# Nanobody mutations against excinuclease ABC subunit C

Target, bacterial excinuclease ABC subunit C: MATSEHFFYVLECIDGSYYAGYTNDLERRLRVHNEGKGAKYTRGRLPVRYVYREMYETKREAMQAEYQFKTLNRSQKEQYIRKERTE

Starting nanobody, numbered sequentially along the chain: QVQLQESGGGLVQPGGSLRLSCAASGFTFSSFNMYWVRQAPEKGLEWVSTILPDGSTTYYKDSVKGRFTVSRDNAKNTLYLQMNSLKPEDAAQYYCATFSLSYIYELYRGQGTQVTVSS

Here is the predicted structure of the unmutated complex.
Amino acid sequence: MATSEHFFYVLECIDGSYYAGYTNDLERRLRVHNEGKGAKYTRGRLPVRYVYREMYETKREAMQAEYQFKTLNRSQKEQYIRKERTE
Amino acid sequence: QVQLQESGGGLVQPGGSLRLSCAASGFTFSSFNMYWVRQAPEKGLEWVSTILPDGSTTYYKDSVKGRFTVSRDNAKNTLYLQMNSLKPEDAAQYYCATFSLSYIYELYRGQGTQVTVSS
């Protein structure tokens, strides 16, 4: 039985901007971004690194988290990232 | 330990050329994506160019396309940036950088080399 993992993630780009996304494989997704094969936004802002990631039980829940994060302003995004990064 | 050392910067007039080099050691250079980034006074880091391990897949910031050429010599563990038709806005500290899957959360860069374009 294939096991599915569902991650909401945030990248910090070289210019300090954030990119939010969904993946079922964090390592592969970061590699795809840094090879210039990811989103147009990140391809012009390489290299990128994870600053946040969270696993959810379903794809829907992870994508809802991504959507909600994208509605935040910069200060709110930083608070979101800092809250989870501390532990 | 990853080590990156840039060289080849200097003072040039507008329209001039420079060739930057980046000597790499401490990792399997031929397997890594390499990047050129730069930082001008009062600005953050800015991506300039990407080159993949194959040496033929390259990407450029729009403002440098047609003027800059990134290349690599995997046998010599060296990354290059040929900069032609330099403009005052290209003046910056230039860094080579890499991101390894073995170091997923770390950006590695050298100390940089200064490019100054006098008017």

Nothing here is measured in a lab: the structures and the effects of the mutations are all computed predictions.

## Trial 1: F99V

What happens when Phe99 in the nanobody's CDR3 shrinks to valine?

Result: Predicted affinity rises sharply, and F99V is carried forward. Phe99 rests against target Leu30 and Asn34, whereas Val99 meets target Pro47. The smaller hydrophobic side chain probably fits this space more easily.

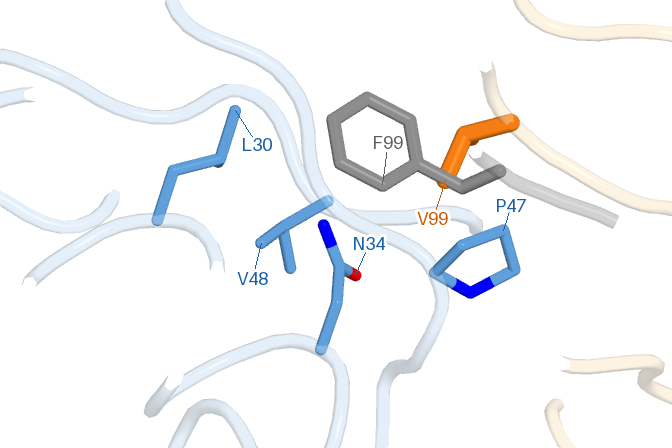
F99V, with the old side chain in gray, the new one in orange, and target Leu30, Asn34, Pro47 and Val48 in blue. Only one of the repeated predictions is pictured each time, with dashes for its possible hydrogen bonds; the text follows the consensus of the predictions, so the two can differ.

## Trial 2: T50W/V99S

What if CDR2's Thr50 becomes tryptophan and Val99 becomes serine?

Result: The pair is predicted to diminish binding greatly. Beforehand, Thr50 only grazes target Asn34 and Leu46, and Val99 contacts target Pro47. The variant cannot be placed reliably. Crowding by tryptophan or loss of valine's packing could be responsible.

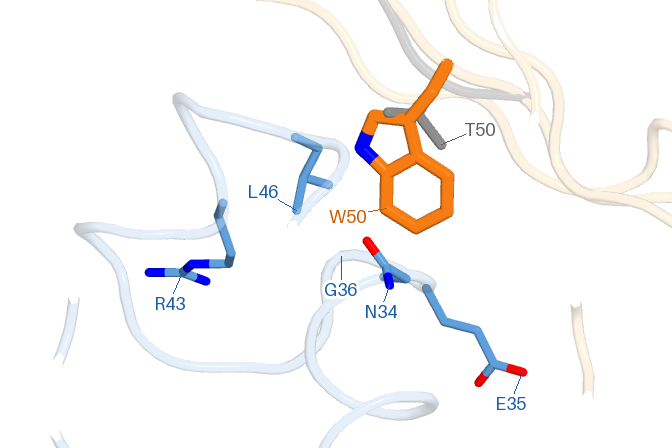
T50W laid onto the earlier pose, near target Asn34, Arg43 and Leu46.

## Trial 3: N33Y

How does tyrosine fare in place of CDR1's Asn33?

Result: Predicted affinity falls far below that of the best design so far. Asn33 hydrogen-bonds to the backbone of target Asn34. Tyr33 instead leans on target Glu35, which loses its contact with nanobody Leu52. The short amide seems better suited to reaching the backbone.

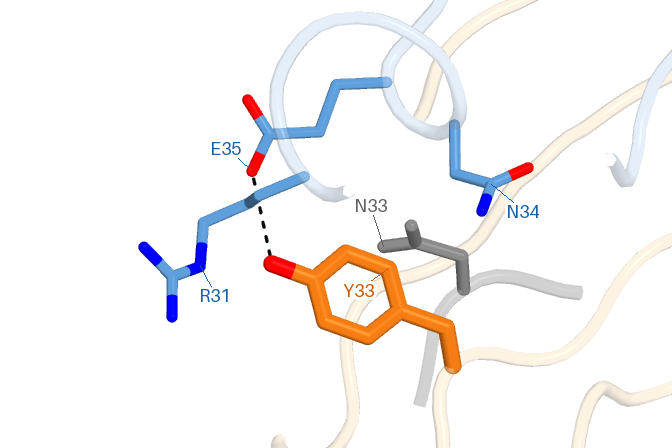
N33Y beside target Arg31, Asn34 and Glu35.

## Trial 4: Y35L/Y105W

What comes of leucine at CDR1 position 35 with tryptophan at CDR3 position 105?

Result: Together they are expected to reduce affinity severely. Tyr35 hydrogen-bonds to the target's Asn34 backbone and lies against its Leu46 and Pro47, while Tyr105 contacts target Leu30, Arg49 and Tyr50. The variant has no dependable pose, and neither mutation can be singled out.

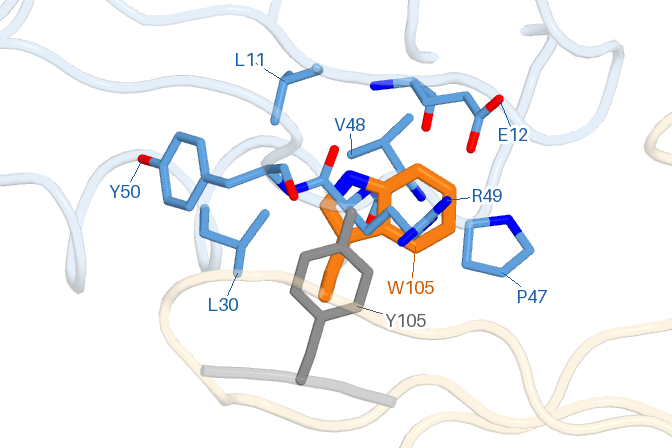
Y105W laid onto the earlier pose, near target Leu30, Arg49 and Tyr50.

## Trial 5: Y59F

What does removing the hydroxyl from CDR2's Tyr59 do?

Result: Predicted affinity falls steeply. Tyr59 only brushes target Glu35, Gly36 and Lys37, and the variant's placement is uncertain. A polar group may suit this charged patch, but such light contacts do not explain so large an effect.

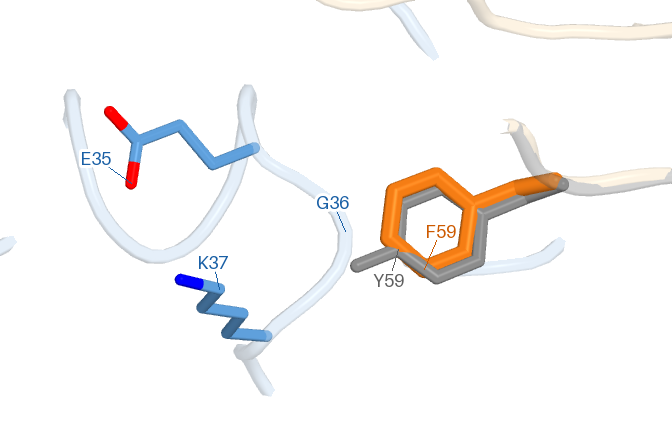
Y59F laid onto the earlier pose, near target Glu35, Gly36 and Lys37.

## Trial 6: Y103D

How does a negative charge fare in place of CDR3's Tyr103?

Result: Predicted affinity is about the same, and Tyr103 stays. Its ring lies against target Arg53, which Asp103 scarcely reaches. That packing may be dispensable, or charge attraction may offset its loss.

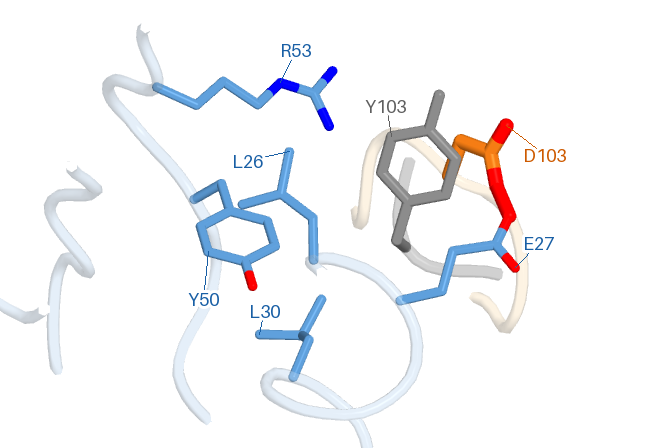
Y103D with target Leu26, Tyr50 and Arg53.

## Trial 7: Y105F

What if the nanobody's Tyr105 loses its hydroxyl?

Result: Predicted binding hardly changes, so F99V alone remains the best design so far. Phe105 keeps the contacts with target Leu30 and Tyr50 but not Arg49, suggesting that the hydroxyl adds little.

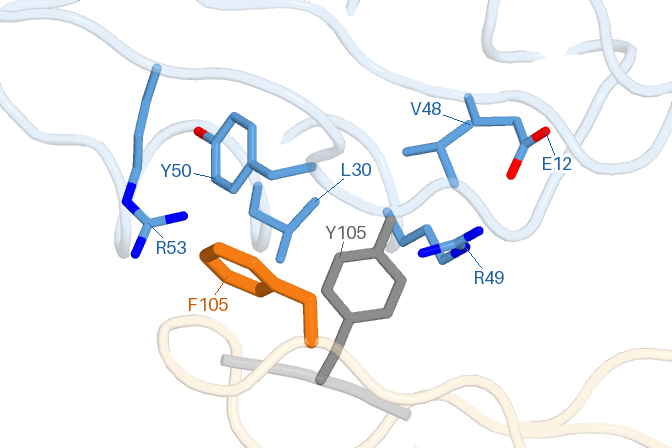
Y105F among target Leu30, Arg49 and Tyr50.

## Trial 8: Y59H/Y105G

What happens when nanobody Tyr59 becomes histidine and Tyr105 becomes glycine?

Result: The pair is predicted to boost binding greatly, and both mutations join F99V. His59 hydrogen-bonds to the backbone of target Glu35, a residue Tyr59 only skims. Gly105 gives up the ring's packing on target Leu30, Arg49 and Tyr50, while nanobody Ile104 gains a backbone-to-backbone hydrogen bond with Tyr50. Removing the ring may let CDR3 settle against that target strand, though this trial cannot divide the credit.

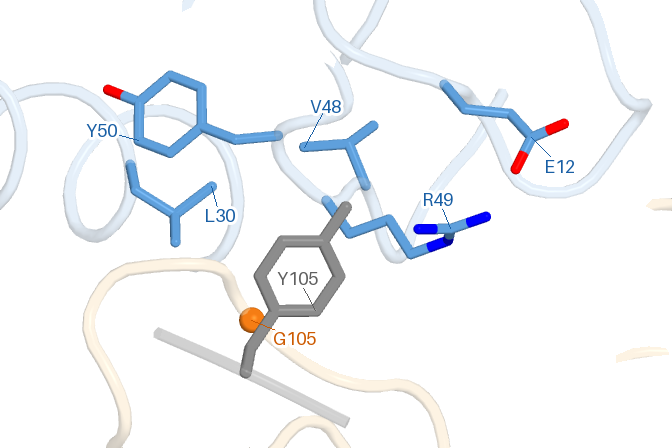
Y105G with target Leu30, Val48, Arg49 and Tyr50.

## Trial 9: H59Y

What if nanobody position 59 returns to tyrosine?

Result: Predicted affinity holds roughly steady, and His59 is kept. Tyr59 loses the hydrogen bond to target Glu35 and only grazes that residue and Gly36. Because this variant still carries Gly105, the previous gain appears to come mainly from Y105G.

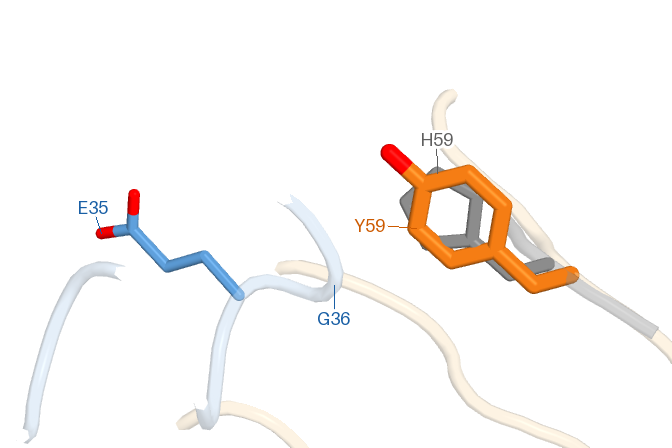
H59Y beside target Glu35 and Gly36.

## Trial 10: L52K

How does lysine fare in place of CDR2's Leu52?

Result: It is expected to reduce affinity greatly. Like leucine, Lys52 rests on target Glu35, but it brings a positive charge close to target Lys37. The hydrogen bonds from nanobody Asn33 to target Asn34 and from nanobody Ile104 to target Tyr50 disappear, so repulsion may unsettle the wider interface.

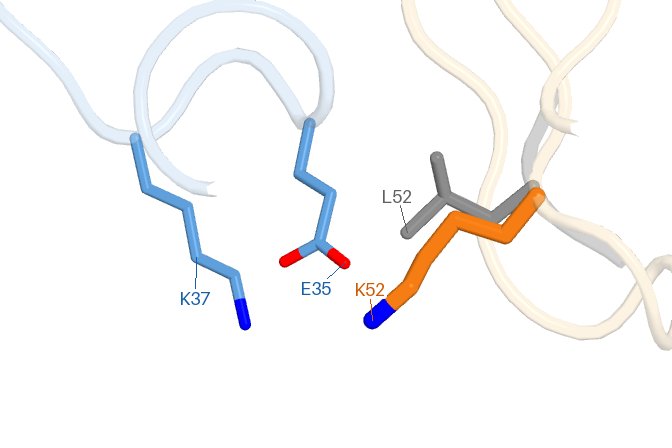
L52K beside target Glu35 and Lys37.

## Trial 11: L52F/Y103R

What do phenylalanine at nanobody position 52 and arginine at 103 do together?

Result: Predicted affinity falls sharply. Phe52 keeps leucine's contact with target Glu35. Tyr103 both packs against and hydrogen-bonds to target Arg53, whereas Arg103 bonds to it through the backbone and sets like charges side by side. Nanobody Leu107 also leaves target Ile14. Repulsion is plausible, but phenylalanine's bulk could contribute.

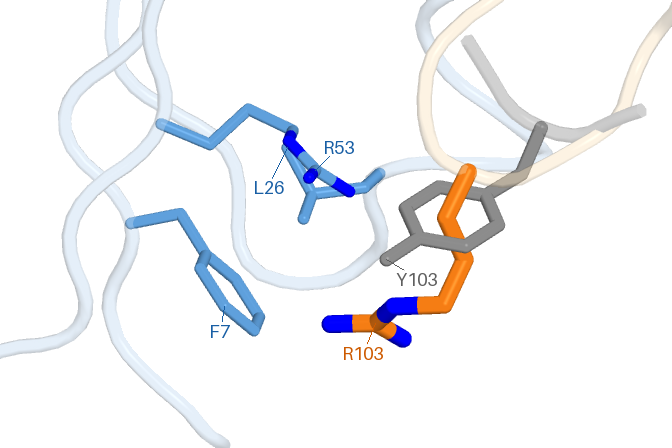
Y103R with target Phe7, Leu26 and Arg53.

## Trial 12: Y103L

What if leucine replaces the nanobody's Tyr103?

Result: Binding is predicted to stay much the same, and the mutation is not kept. Leu103 trades the contacts with target Arg53 for packing against target Leu26, Glu27 and Tyr50. This may compensate for the accompanying loss of nanobody Ile104's backbone bond to Tyr50.

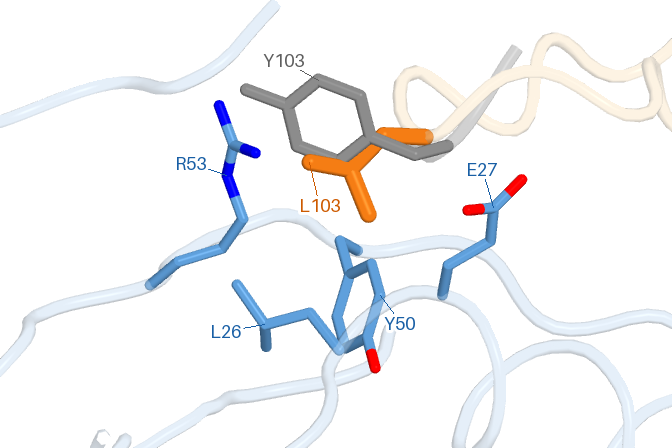
Y103L among target Leu26, Glu27, Tyr50 and Arg53.

## Trial 13: N33Y

How does Tyr33 fare in a nanobody that now carries His59 and Gly105?

Result: It is again predicted to diminish binding greatly. Tyr33 packs against target Glu35 and this time hydrogen-bonds to it, but the bond to the target's Asn34 backbone is gone, as is nanobody Leu52's contact with Glu35. The new bond seems a poor substitute.

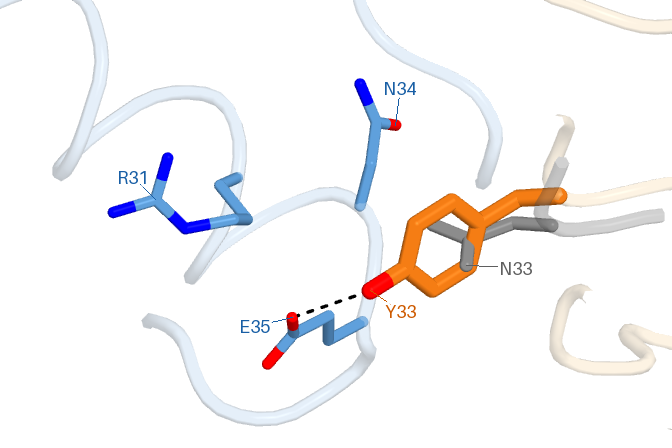
N33Y with target Arg31, Asn34 and Glu35.

## Trial 14: G105F

What happens when the nanobody's Gly105 becomes phenylalanine?

Result: Predicted affinity falls. Phe105 packs against target Leu30, Tyr50 and Arg53, where glycine makes little contact, and nanobody Tyr35 gains packing on target Asn34. However, nanobody Ile104 loses its backbone bond to Tyr50, and nanobody Leu107 parts from target Ile14. The loop arrangement that glycine allows appears to be worth more than the added packing.

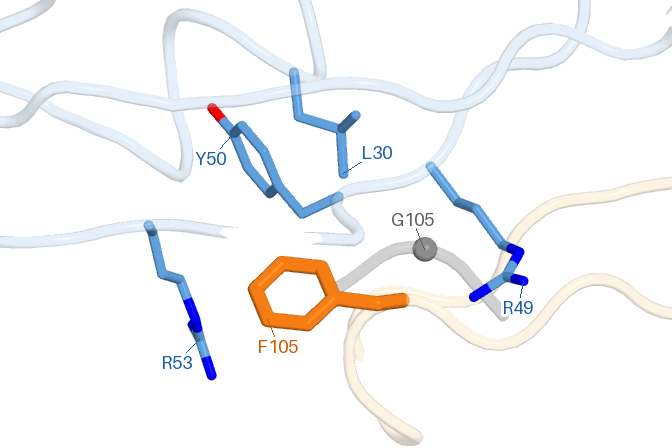
G105F among target Leu30, Arg49, Tyr50 and Arg53.

## Trial 15: N33Y/I104G

What if tyrosine at nanobody position 33 comes with glycine at 104?

Result: The combination is expected to reduce affinity severely. Tyr33 again swaps the bond to target Asn34 for one to target Glu35, which loses contact with nanobody Leu52. Gly104 preserves the backbone bond to target Tyr50, and nanobody Leu101 gains contacts with target Leu30 and Arg31. Given trial 13, N33Y alone could account for the loss.

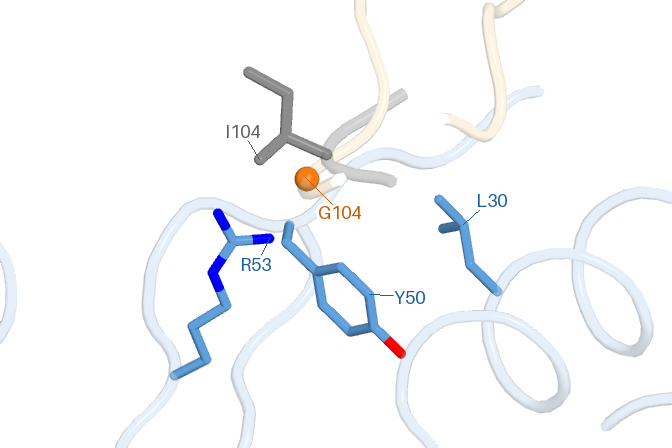
I104G near target Leu30, Tyr50 and Arg53.

## Trial 16: Y35L

What does replacing nanobody Tyr35 with leucine do on its own?

Result: Predicted affinity falls steeply. The nanobody adopts a different pose, with Leu35 only brushing target Ile14 and Leu46. Tyrosine's hydrogen bond to the target's Asn34 backbone and its packing on target Leu46 and Pro47 are lost, suggesting that it helps orient the whole binder.

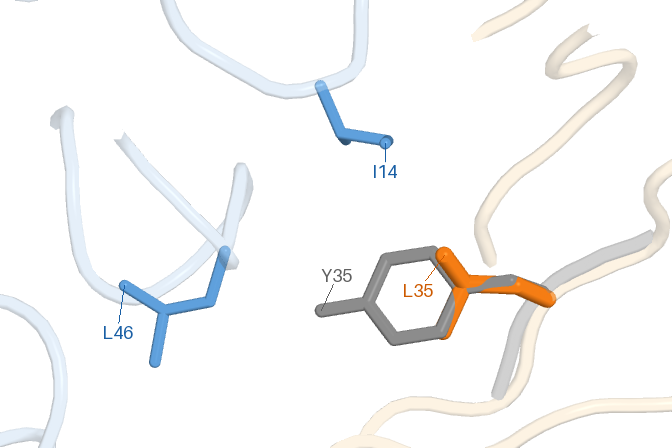
Y35L near target Ile14 and Leu46, with the old binder laid onto the new pose.

## Which design ranks highest?

The overall best carries F99V/Y59H/Y105G. These mutations are expected to enhance affinity greatly over the start, and the interface is predicted with confidence.

Final sequence: QVQLQESGGGLVQPGGSLRLSCAASGFTFSSFNMYWVRQAPEKGLEWVSTILPDGSTTHYKDSVKGRFTVSRDNAKNTLYLQMNSLKPEDAAQYYCATVSLSYIGELYRGQGTQVTVSS

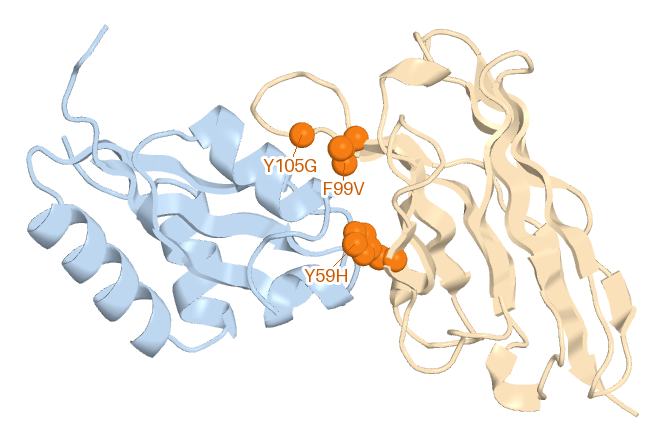
The final complex, with the target pale blue, the nanobody pale orange and the side chains changed by F99V/Y59H/Y105G as orange spheres.

## What does this target want from a binder?

The predictions favor hydrogen bonds to the target's backbone, especially at Asn34, from the binder's short, polar Asn33 and aromatic Tyr35. Hydrophobic packing accompanies them: binder Tyr35 and Val99 meet target Pro47, and binder Leu107 meets target Ile14. Framework Val37 and Leu45 also touch Ile14, and framework Trp47 covers target Gly44 to Leu46, though no trial tests these three positions.

In CDR3, the predictions favor compact valine at 99 and glycine at 105, with the backbone of 104 pairing with target Tyr50. Position 103 tolerates tyrosine, leucine or aspartate in the designs tested. In CDR2, they favor leucine at 52 and a ring with a polar group, histidine or tyrosine, at 59.

They argue against tyrosine at binder position 33, leucine at 35, phenylalanine at 59 or 99, and large rings at 105. Positive charge near target Lys37 is also disfavored, as it may be near target Arg53.